Biochemist: The target is a UPF0033 domain-containing protein from Pseudomonadota: MSETVLDVRGLSCPLPVLKANRVLRDLPEGARLRVLATDRASVSDFQVFCRETGHALVSFADENGVFAFTIKRRAQG

The starting antibody Fv, numbered sequentially along each chain, is: VH: EVQLVQSGAEVKKPGSSVKVSCKASGGNFSRDAFSWVRQAPGQGLEWMGAIVILYGYTNYAQKFQGRVTITADESTSTAYMELSSLRSEDTAVYYCAREKLFHGYLDYWGQGTLVTVSS VL: NFMLTQPHSVSESPGKTVTISCTRSSGEQVPLPRQWYQQRPGSAPTTVIYEGKKRASGVPDRFSGSIDSSSNSASLTISGLKTEDEADYYCQSNDVITDRTIFGGGTKLTVL

Co-folded model of the target and the binder:
């Protein structure tokens, strides 16, 4: 499985989660999306997003104000 | 079952504005997004814009930027689309359509509202 | 400025199979279309296919969707055509960069 990277640094809530949703819908089951964001609201937004969609929030890191999320595409169906 | 009921047909003069309502029932309004899609006589579907209720976020097609305003009232579960500076080319049926948040497709459509722009 | 191109019209006899194409004209920022809508004369559109291949509730299994990345297209296939299938059909995608919805131009299906 390949890992796709989505760079949403500089974008404000709710754009990071909305763009991640569109990308994830095009990914195959179990594929990973790495999201790079700078808006602090993204931390809560991605927790809610993964809870609501069933995607797995595999990891989170804060590297000098860059929030990196790894999200695993849920099983289809 | 979600149901979308739109306001009635309108006849407008050029240069005026129209505001169409779309009342939703049977779902969770705060977790919905609503698109407005119009269809001129004999023509195809044309997306105008949408609102994502949870975030209060609106996005408009470039063609309508500056003329369209999409709003919602959570207390009445109603979405609105207002189109200003009307022209005869704006004569169309205007639909609202619902997407459950994060689902990415329109699953319920309103019955449509005919707006006729004539002098 | 992305377009989803559909044939203006298609026709076929009852019992036969028809395929309606939806081709992405240019630009990689618009995913291949994953939704199809049916609009019968005088009615609002209804969802037929979502997420590329899934049928909406109540849609017969003779309706199917497919995606062909090599030809930059998606297709709606209707087998065992019935006169009730006579309608306009629209594909739909979204621009990832602008987050805007894009419809194809529509295809009028006539069942002769």
């Amino acid at each position: 499985m390949s890992e796709t990277v989505l760079d949403v640094r500089g974008l404000s809530c709710p754009l990071p989660v909305l763009k991640a949703n569109r990308v994830l819908r095009d990914l195959p089951e179990g594929a990973r999306l790495r999201v790079l964001a700078t808006d602090r609201a993204s931390v809560s937004d991605f927790q809610v997003f993964c809870r609501e969609t069933g995607h797995a929030l595999v990891s989170f890191a804060d590297e000098n104000g860059v929030f990196a999320f790894t999200i695993k595409r849920r099983a289809q169906g | 079952e979600v149901q979308l009921v739109q306001s009635g047909a309108e006849v407008k003069k050029p240069g005026s504005s129209v505001k169409v309502s779309c009342k939703a029932s049977g779902g969770n309004f705060s977790r919905d997004a609503f698109s407005w899609v119009r269809q001129a006589p004999g023509q195809g579907l044309e997306w105008m814009g949408a609102i994502v209720i949870l975030y209060g976020y609106t996005n408009y097609a470039q063609k309508f930027q500056g003329r369209v305003t999409i709003t919602a009232d959570e207390s009445t579960s109603t979405a609105y689309m207002e189109l200003s500076s009307l022209r005869s080319e704006d004569t169309a049926v205007y639909y609202c359509a619902r997407e459950k948040l994060f689902h990415g497709y329109l699953d319920y459509w309103g019955q449509g509202t005919l707006v006729t722009v004539s002098s | 400025n992305f377009m989803l191109t559909q044939p203006h019209s298609v026709s076929e006899s009852p019992g036969k199979t028809v395929t309606i194409s939806c081709t992405r004209s240019s630009g990689e920022q618009v995913p291949l279309p994953r939704q199809w809508y049916q609009q019968r004369p005088g009615s609002a559109p209804t969802t037929v296919i979502y997420e590329g291949k899934k049928r909406a509730s109540g849609v017969p299994d003779r309706f199917s969707g497919s995606i062909d990345s090599s030809s930059n297209s998606a297709s709606l296939t209707i087998s065992g055509l019935k006169t009730e299938d006579e309608a306009d059909y629209y594909c739909q995608s979204n621009d990832v960069i602008t987050d805007r919805t894009i419809f194809g131009g529509g295809t009028k299906l006539t069942v002769l």

Structural biologist: All structures and binding effects here are computed estimates, untested by experiment.

Biochemist: With H: and L: marking the antibody's heavy and light chains, and target residues unprefixed, does L:L32F reduce binding?

Structural biologist: No, predicted binding holds. Neither leucine nor phenylalanine keeps a steady contact from this CDR-L1 position. L:Arg34 stops packing against Asp26 at no evident cost, and the parent sequence stays.

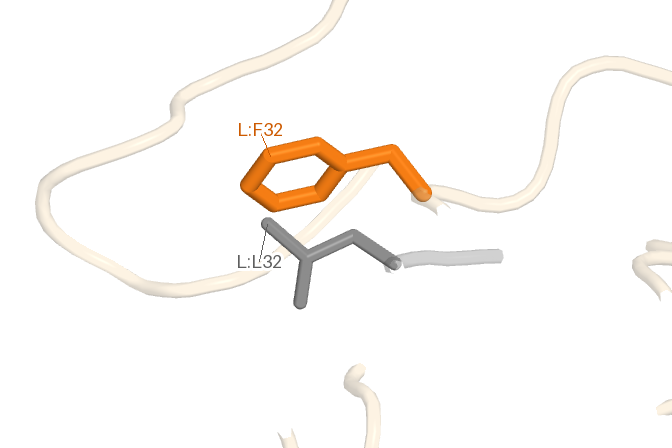
L:L32F, with no target residue near enough to draw; close-ups show old side chains gray, new ones orange and target residues blue. The close-ups each come from a single predicted structure, whose polar contacts are dashed; a bond that most other predictions lack is treated as absent in the text.

Biochemist: Can the mutant with H:Y57P and L:R34L out-bind the parent sequence?

Structural biologist: No, it is predicted to fall far short, with no reliable bound arrangement. In the parent sequence, H:Tyr57 in CDR-H2 covers Pro14, Leu15 and Leu18, while L:Arg34 in CDR-L1 forms a salt bridge with Asp26. Losing either the aromatic cover or the charge could be responsible.

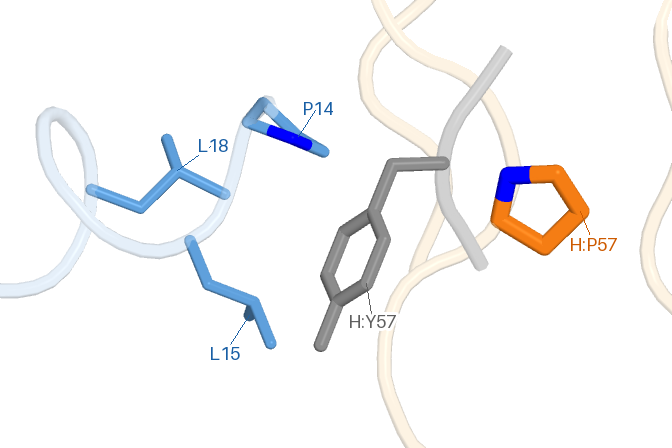
H:Y57P, overlaid on the parent pose, with target Pro14, Leu15 and Leu18.

Biochemist: Summarise the binding consequence of H:G104R with L:R34K.

Structural biologist: Greatly reduced predicted binding. H:Gly104 in CDR-H3 only grazes Arg25, so an arginine there might repel it, and lysine may reach Asp26 less well than L:Arg34. Both are guesses, since the mutant cannot be placed confidently.

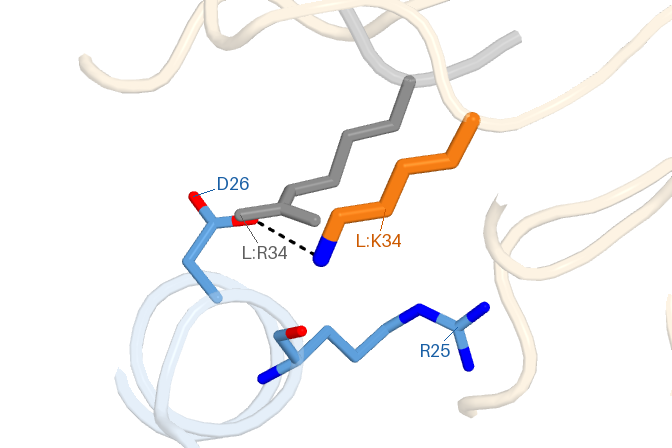
L:R34K with target Arg25 and Asp26.

Biochemist: What would you expect H:Y55M, L:R34N and L:N94Y to do to binding strength?

Structural biologist: Probably weaken it severely. They replace the CDR-H2 ring lying against Cys13 and Pro14, the charge paired with Asp26, and a CDR-L3 asparagine hydrogen-bonded to Arg22. No dependable complex emerges, and the three effects cannot be separated.

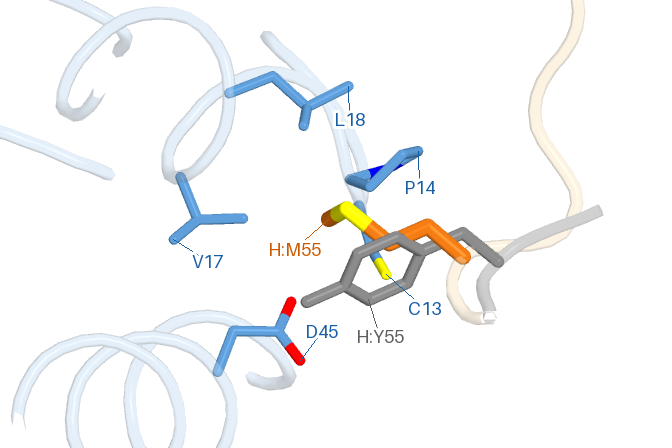
H:Y55M, overlaid on the parent pose, near target Cys13, Pro14 and Val17.

Biochemist: Say what H:Y57Q with L:I97Q does to the interaction.

Structural biologist: It loosens the modelled interaction greatly, leaving the pose uncertain. L:Ile97 in CDR-L3 bonds to Lys19 through its backbone, which glutamine could also do. I therefore suspect the polar replacement for H:Tyr57, facing a hydrophobic patch.

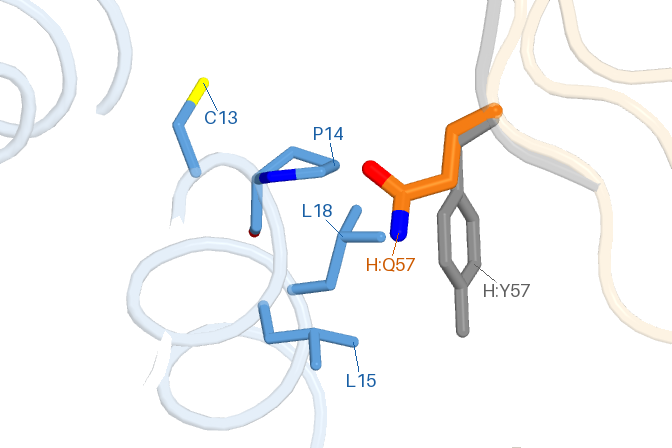
H:Y57Q, overlaid on the parent pose, beside target Pro14, Leu15 and Leu18.

Biochemist: Do H:R31H, H:Y55S and L:D99I make this a weaker binder?

Structural biologist: Yes, far weaker by prediction, with no convincing placement. The parent sequence has salt bridges from H:Arg31 in CDR-H1 to Glu52 and from L:Asp99 in CDR-L3 to Arg22. Both charges go along with the H:Tyr55 ring, so no single swap takes the blame.

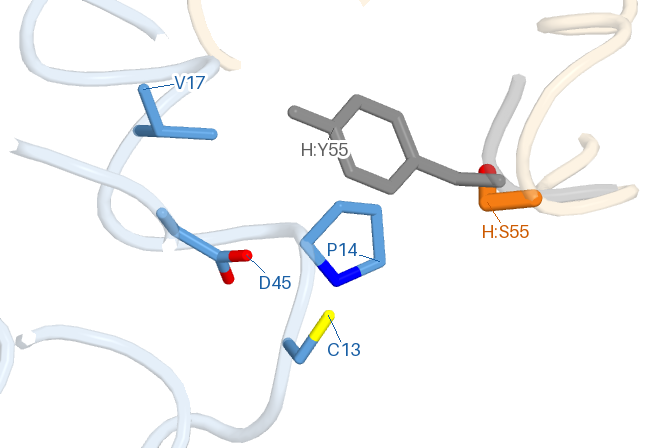
H:Y55S, overlaid on the parent pose, near target Cys13, Pro14 and Val17.

Biochemist: Do H:Y57I, L:I97E and L:D99E reduce binding?

Structural biologist: Yes, predicted binding drops sharply, and the new contacts are uncertain. Isoleucine stays hydrophobic, and glutamates might suit Lys19 and Arg22, yet that is not enough. Shape may matter too, particularly the broad ring of H:Tyr57.

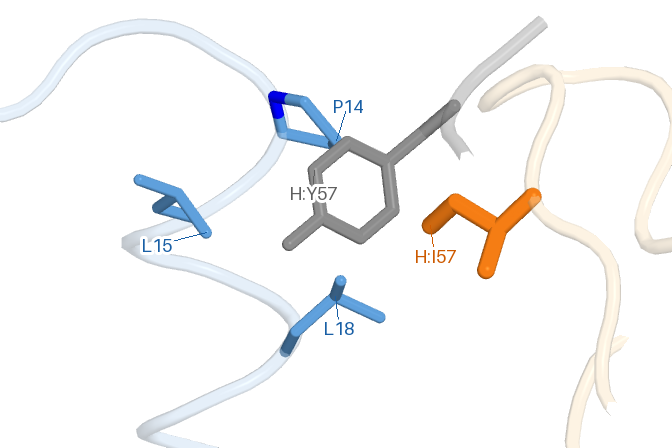
H:Y57I with target Pro14, Leu15 and Leu18.

Biochemist: Can the L:N94E mutant out-bind the parent sequence?

Structural biologist: Yes, it is predicted to. The asparagine's hydrogen bond and packing with Arg22 give way to a glutamate salt bridge with Arg25, so a negative charge seems to suit this basic helix. Elsewhere, H:Tyr55 gains Val17 and L:Arg34 loses its packing against Asp26. This becomes the parent sequence.

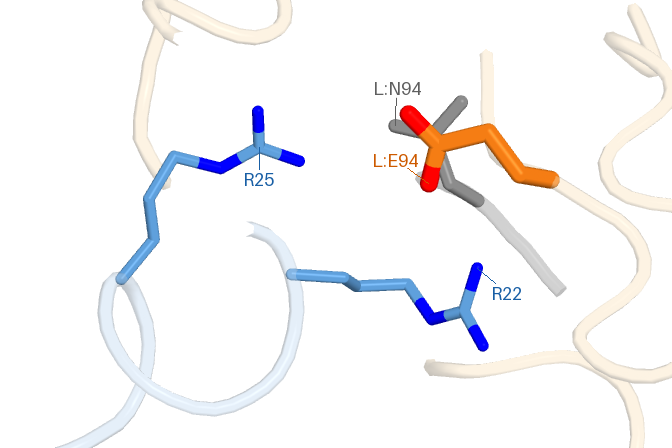
L:N94E with target Arg22 and Arg25.

Biochemist: Summarise the binding consequence of H:Y55N with H:F102Y.

Structural biologist: Much weaker computed binding, without a trustworthy pose. H:Tyr55 covers Cys13, Pro14 and Val17, which a small, polar asparagine may do poorly. H:Phe102 in CDR-H3 nestles against Asn21, Phe49, Glu52 and Thr53, where an added hydroxyl could also matter.

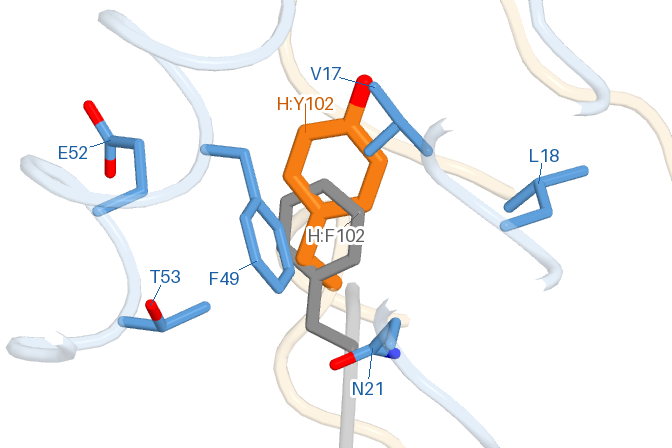
H:F102Y near target Asn21, Phe49, Glu52 and Thr53.

Biochemist: What would you expect from H:Y55F, H:F102Y and L:P31S?

Structural biologist: Probably stronger binding. H:Phe55 retains Cys13, Pro14 and Val17. H:Tyr102 keeps the backbone hydrogen bond to Asn21 and trades packing against Glu52 for Val17. L:Ser31 in CDR-L1 brushes Asp26, where proline had no stable contact. These small shifts do not pinpoint the gain, but H:Tyr102 is tolerated here, implicating H:Y55N in the previous mutant. All three swaps carry forward.

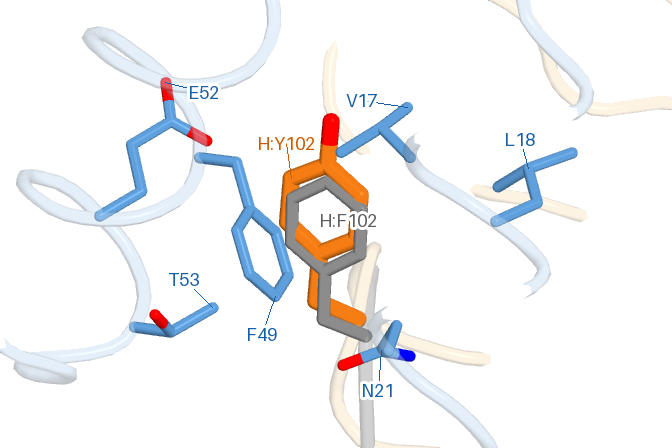
H:F102Y near target Val17, Asn21, Phe49 and Thr53.

Biochemist: Say what H:L101F, L:E51D and L:I97L do to the interaction.

Structural biologist: They are predicted to loosen it greatly. In CDR-H3, H:Phe101 packs against Val17, Leu18 and Phe49, where leucine only skimmed Leu18. H:Arg31 adds packing against Glu52, and L:Leu97 keeps the backbone bond to Lys19. However, H:Tyr102 loses its bond to Asn21, and the shorter L:Asp51 in CDR-L2 gives up a salt bridge with Arg74, merely grazing Gln76. Those losses may outweigh the extra packing.

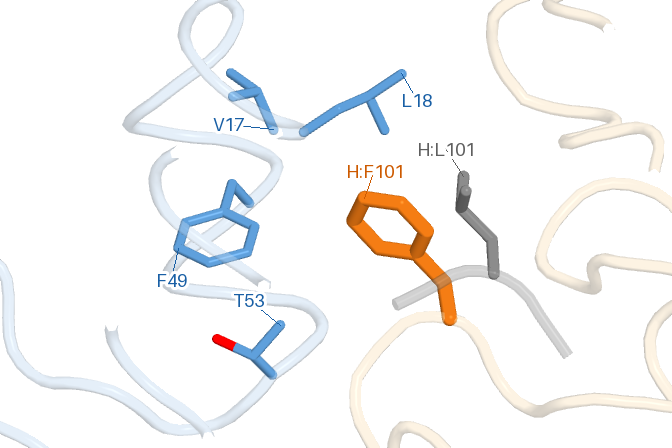
H:L101F with target Val17, Leu18, Phe49 and Thr53.

Biochemist: Does L:L32F make the current parent sequence a weaker binder?

Structural biologist: No, predicted binding is essentially unchanged. Again neither side chain engages the target consistently, and the swap is not kept.

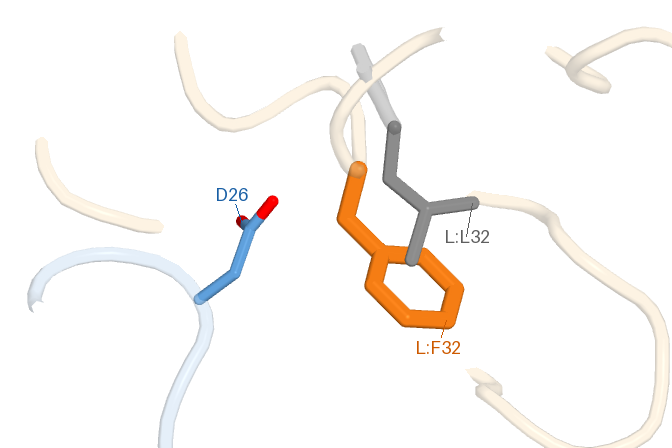
L:L32F with target Asp26.

Biochemist: Does L:Q29Y reduce binding?

Structural biologist: No, modelled binding holds. This CDR-L1 position makes no lasting contact as glutamine or tyrosine, so the ring presumably has nothing to grip. The parent sequence stays.

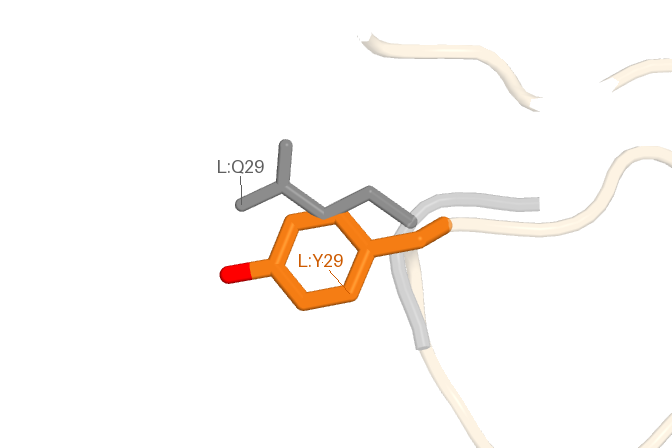
L:Q29Y, with no target residue close enough to show.

Biochemist: Can the mutant with H:R31K and L:K54Q out-bind the parent sequence?

Structural biologist: No, the prediction is a tie. H:Lys31 preserves the Glu52 salt bridge, suggesting either positive side chain serves. L:Gln54 removes a CDR-L2 positive charge near Arg74, and H:Tyr102 picks up Glu52, without clear benefit. Neither swap is kept.

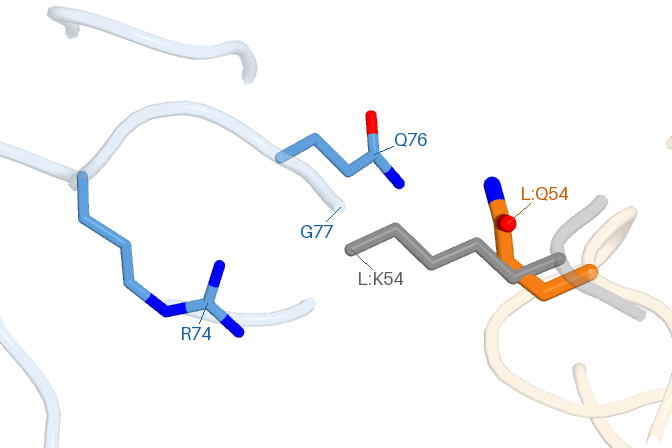
L:K54Q with target Arg74, Gln76 and Gly77.

Biochemist: Summarise the binding consequence of H:G104L with L:D99V.

Structural biologist: Enhanced predicted binding. Where glycine hardly reached Arg25, H:Leu104 lies against Asn21, Arg22 and Arg25. L:Val99 gives up aspartate's salt bridges to Lys19 and Arg22 but packs against both, and against Leu18. Hydrophobic contact with the long stems of these basic side chains may explain the gain, though neither swap is isolated.

Meanwhile, Asp26 gains a salt bridge from L:Arg24, plus packing and a backbone hydrogen bond from L:Leu32. L:Glu94 loses its bridge to Arg25, and L:Val96 a backbone bond to Arg22. Both swaps join the parent sequence.

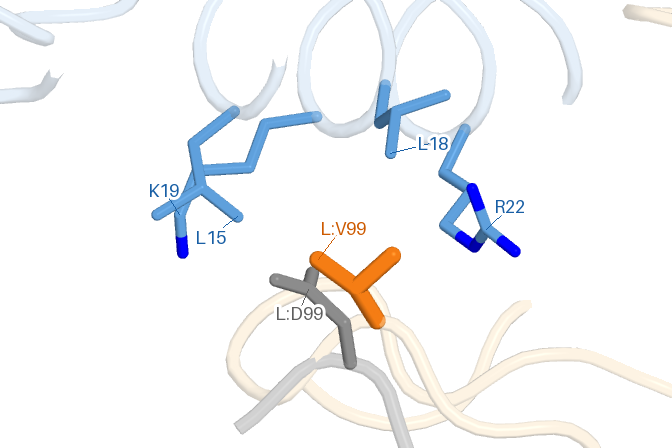
L:D99V with target Leu15, Leu18, Lys19 and Arg22.

Biochemist: What would you expect H:L104I with L:R34Y to do to binding?

Structural biologist: Probably weaken it greatly. H:Ile104 touches the same residues as leucine. L:Tyr34 keeps the hydrogen bond to Arg25's backbone, packs against that residue and removes a like charge near Arg73, but loses the Asp26 salt bridge. That loss is my main suspect, although isoleucine's branching could contribute.

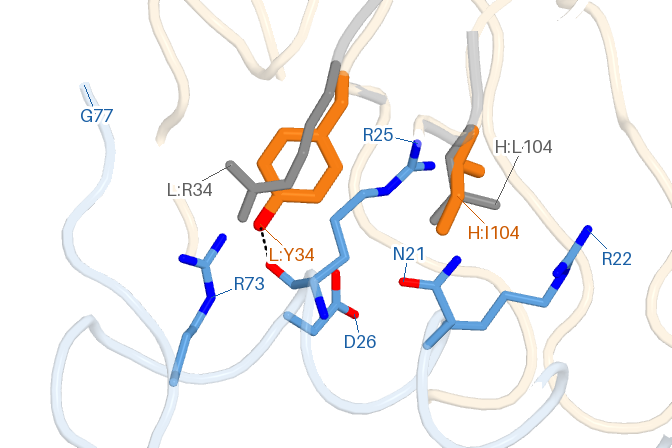
H:L104I and L:R34Y near target Asn21, Arg22, Arg25, Asp26 and Arg73.

Biochemist: Which design is best overall?

Structural biologist: The one carrying H:Y55F, H:F102Y, H:G104L, L:P31S, L:N94E and L:D99V, with a confidently modelled interface and far better predicted binding than the start: VH: EVQLVQSGAEVKKPGSSVKVSCKASGGNFSRDAFSWVRQAPGQGLEWMGAIVILFGYTNYAQKFQGRVTITADESTSTAYMELSSLRSEDTAVYYCAREKLYHLYLDYWGQGTLVTVSS VL: NFMLTQPHSVSESPGKTVTISCTRSSGEQVSLPRQWYQQRPGSAPTTVIYEGKKRASGVPDRFSGSIDSSSNSASLTISGLKTEDEADYYCQSEDVITVRTIFGGGTKLTVL

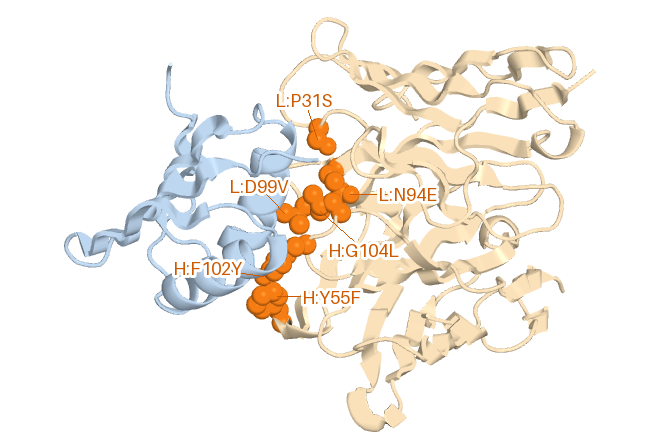
The final complex, with target pale blue, binder pale orange and changed side chains as orange spheres.

Biochemist: What does this target want from a binder?

Structural biologist: The predictions favor aromatic rings on its hydrophobic patches: H:Phe55 and H:Tyr57 around Pro14, and H:Tyr102 against Val17 and Phe49, with its backbone bonded to Asn21. Along the basic helix they favor aliphatic packing from H:Leu104 and L:Val99, the L:Ile97 backbone bond to Lys19, and acidic L:Glu94, which ends up paired with Arg22. Complementary charges surround this core: H:Arg31 with Glu52, L:Arg24 and L:Arg34 with Asp26, and L:Glu51 with Arg74.

They disfavor stripping the ring from H:Phe55 or H:Tyr57, replacing L:Arg34, or adding bulk at H:Leu101 while shortening L:Glu51, though each of these warnings rests on mutants with several swaps.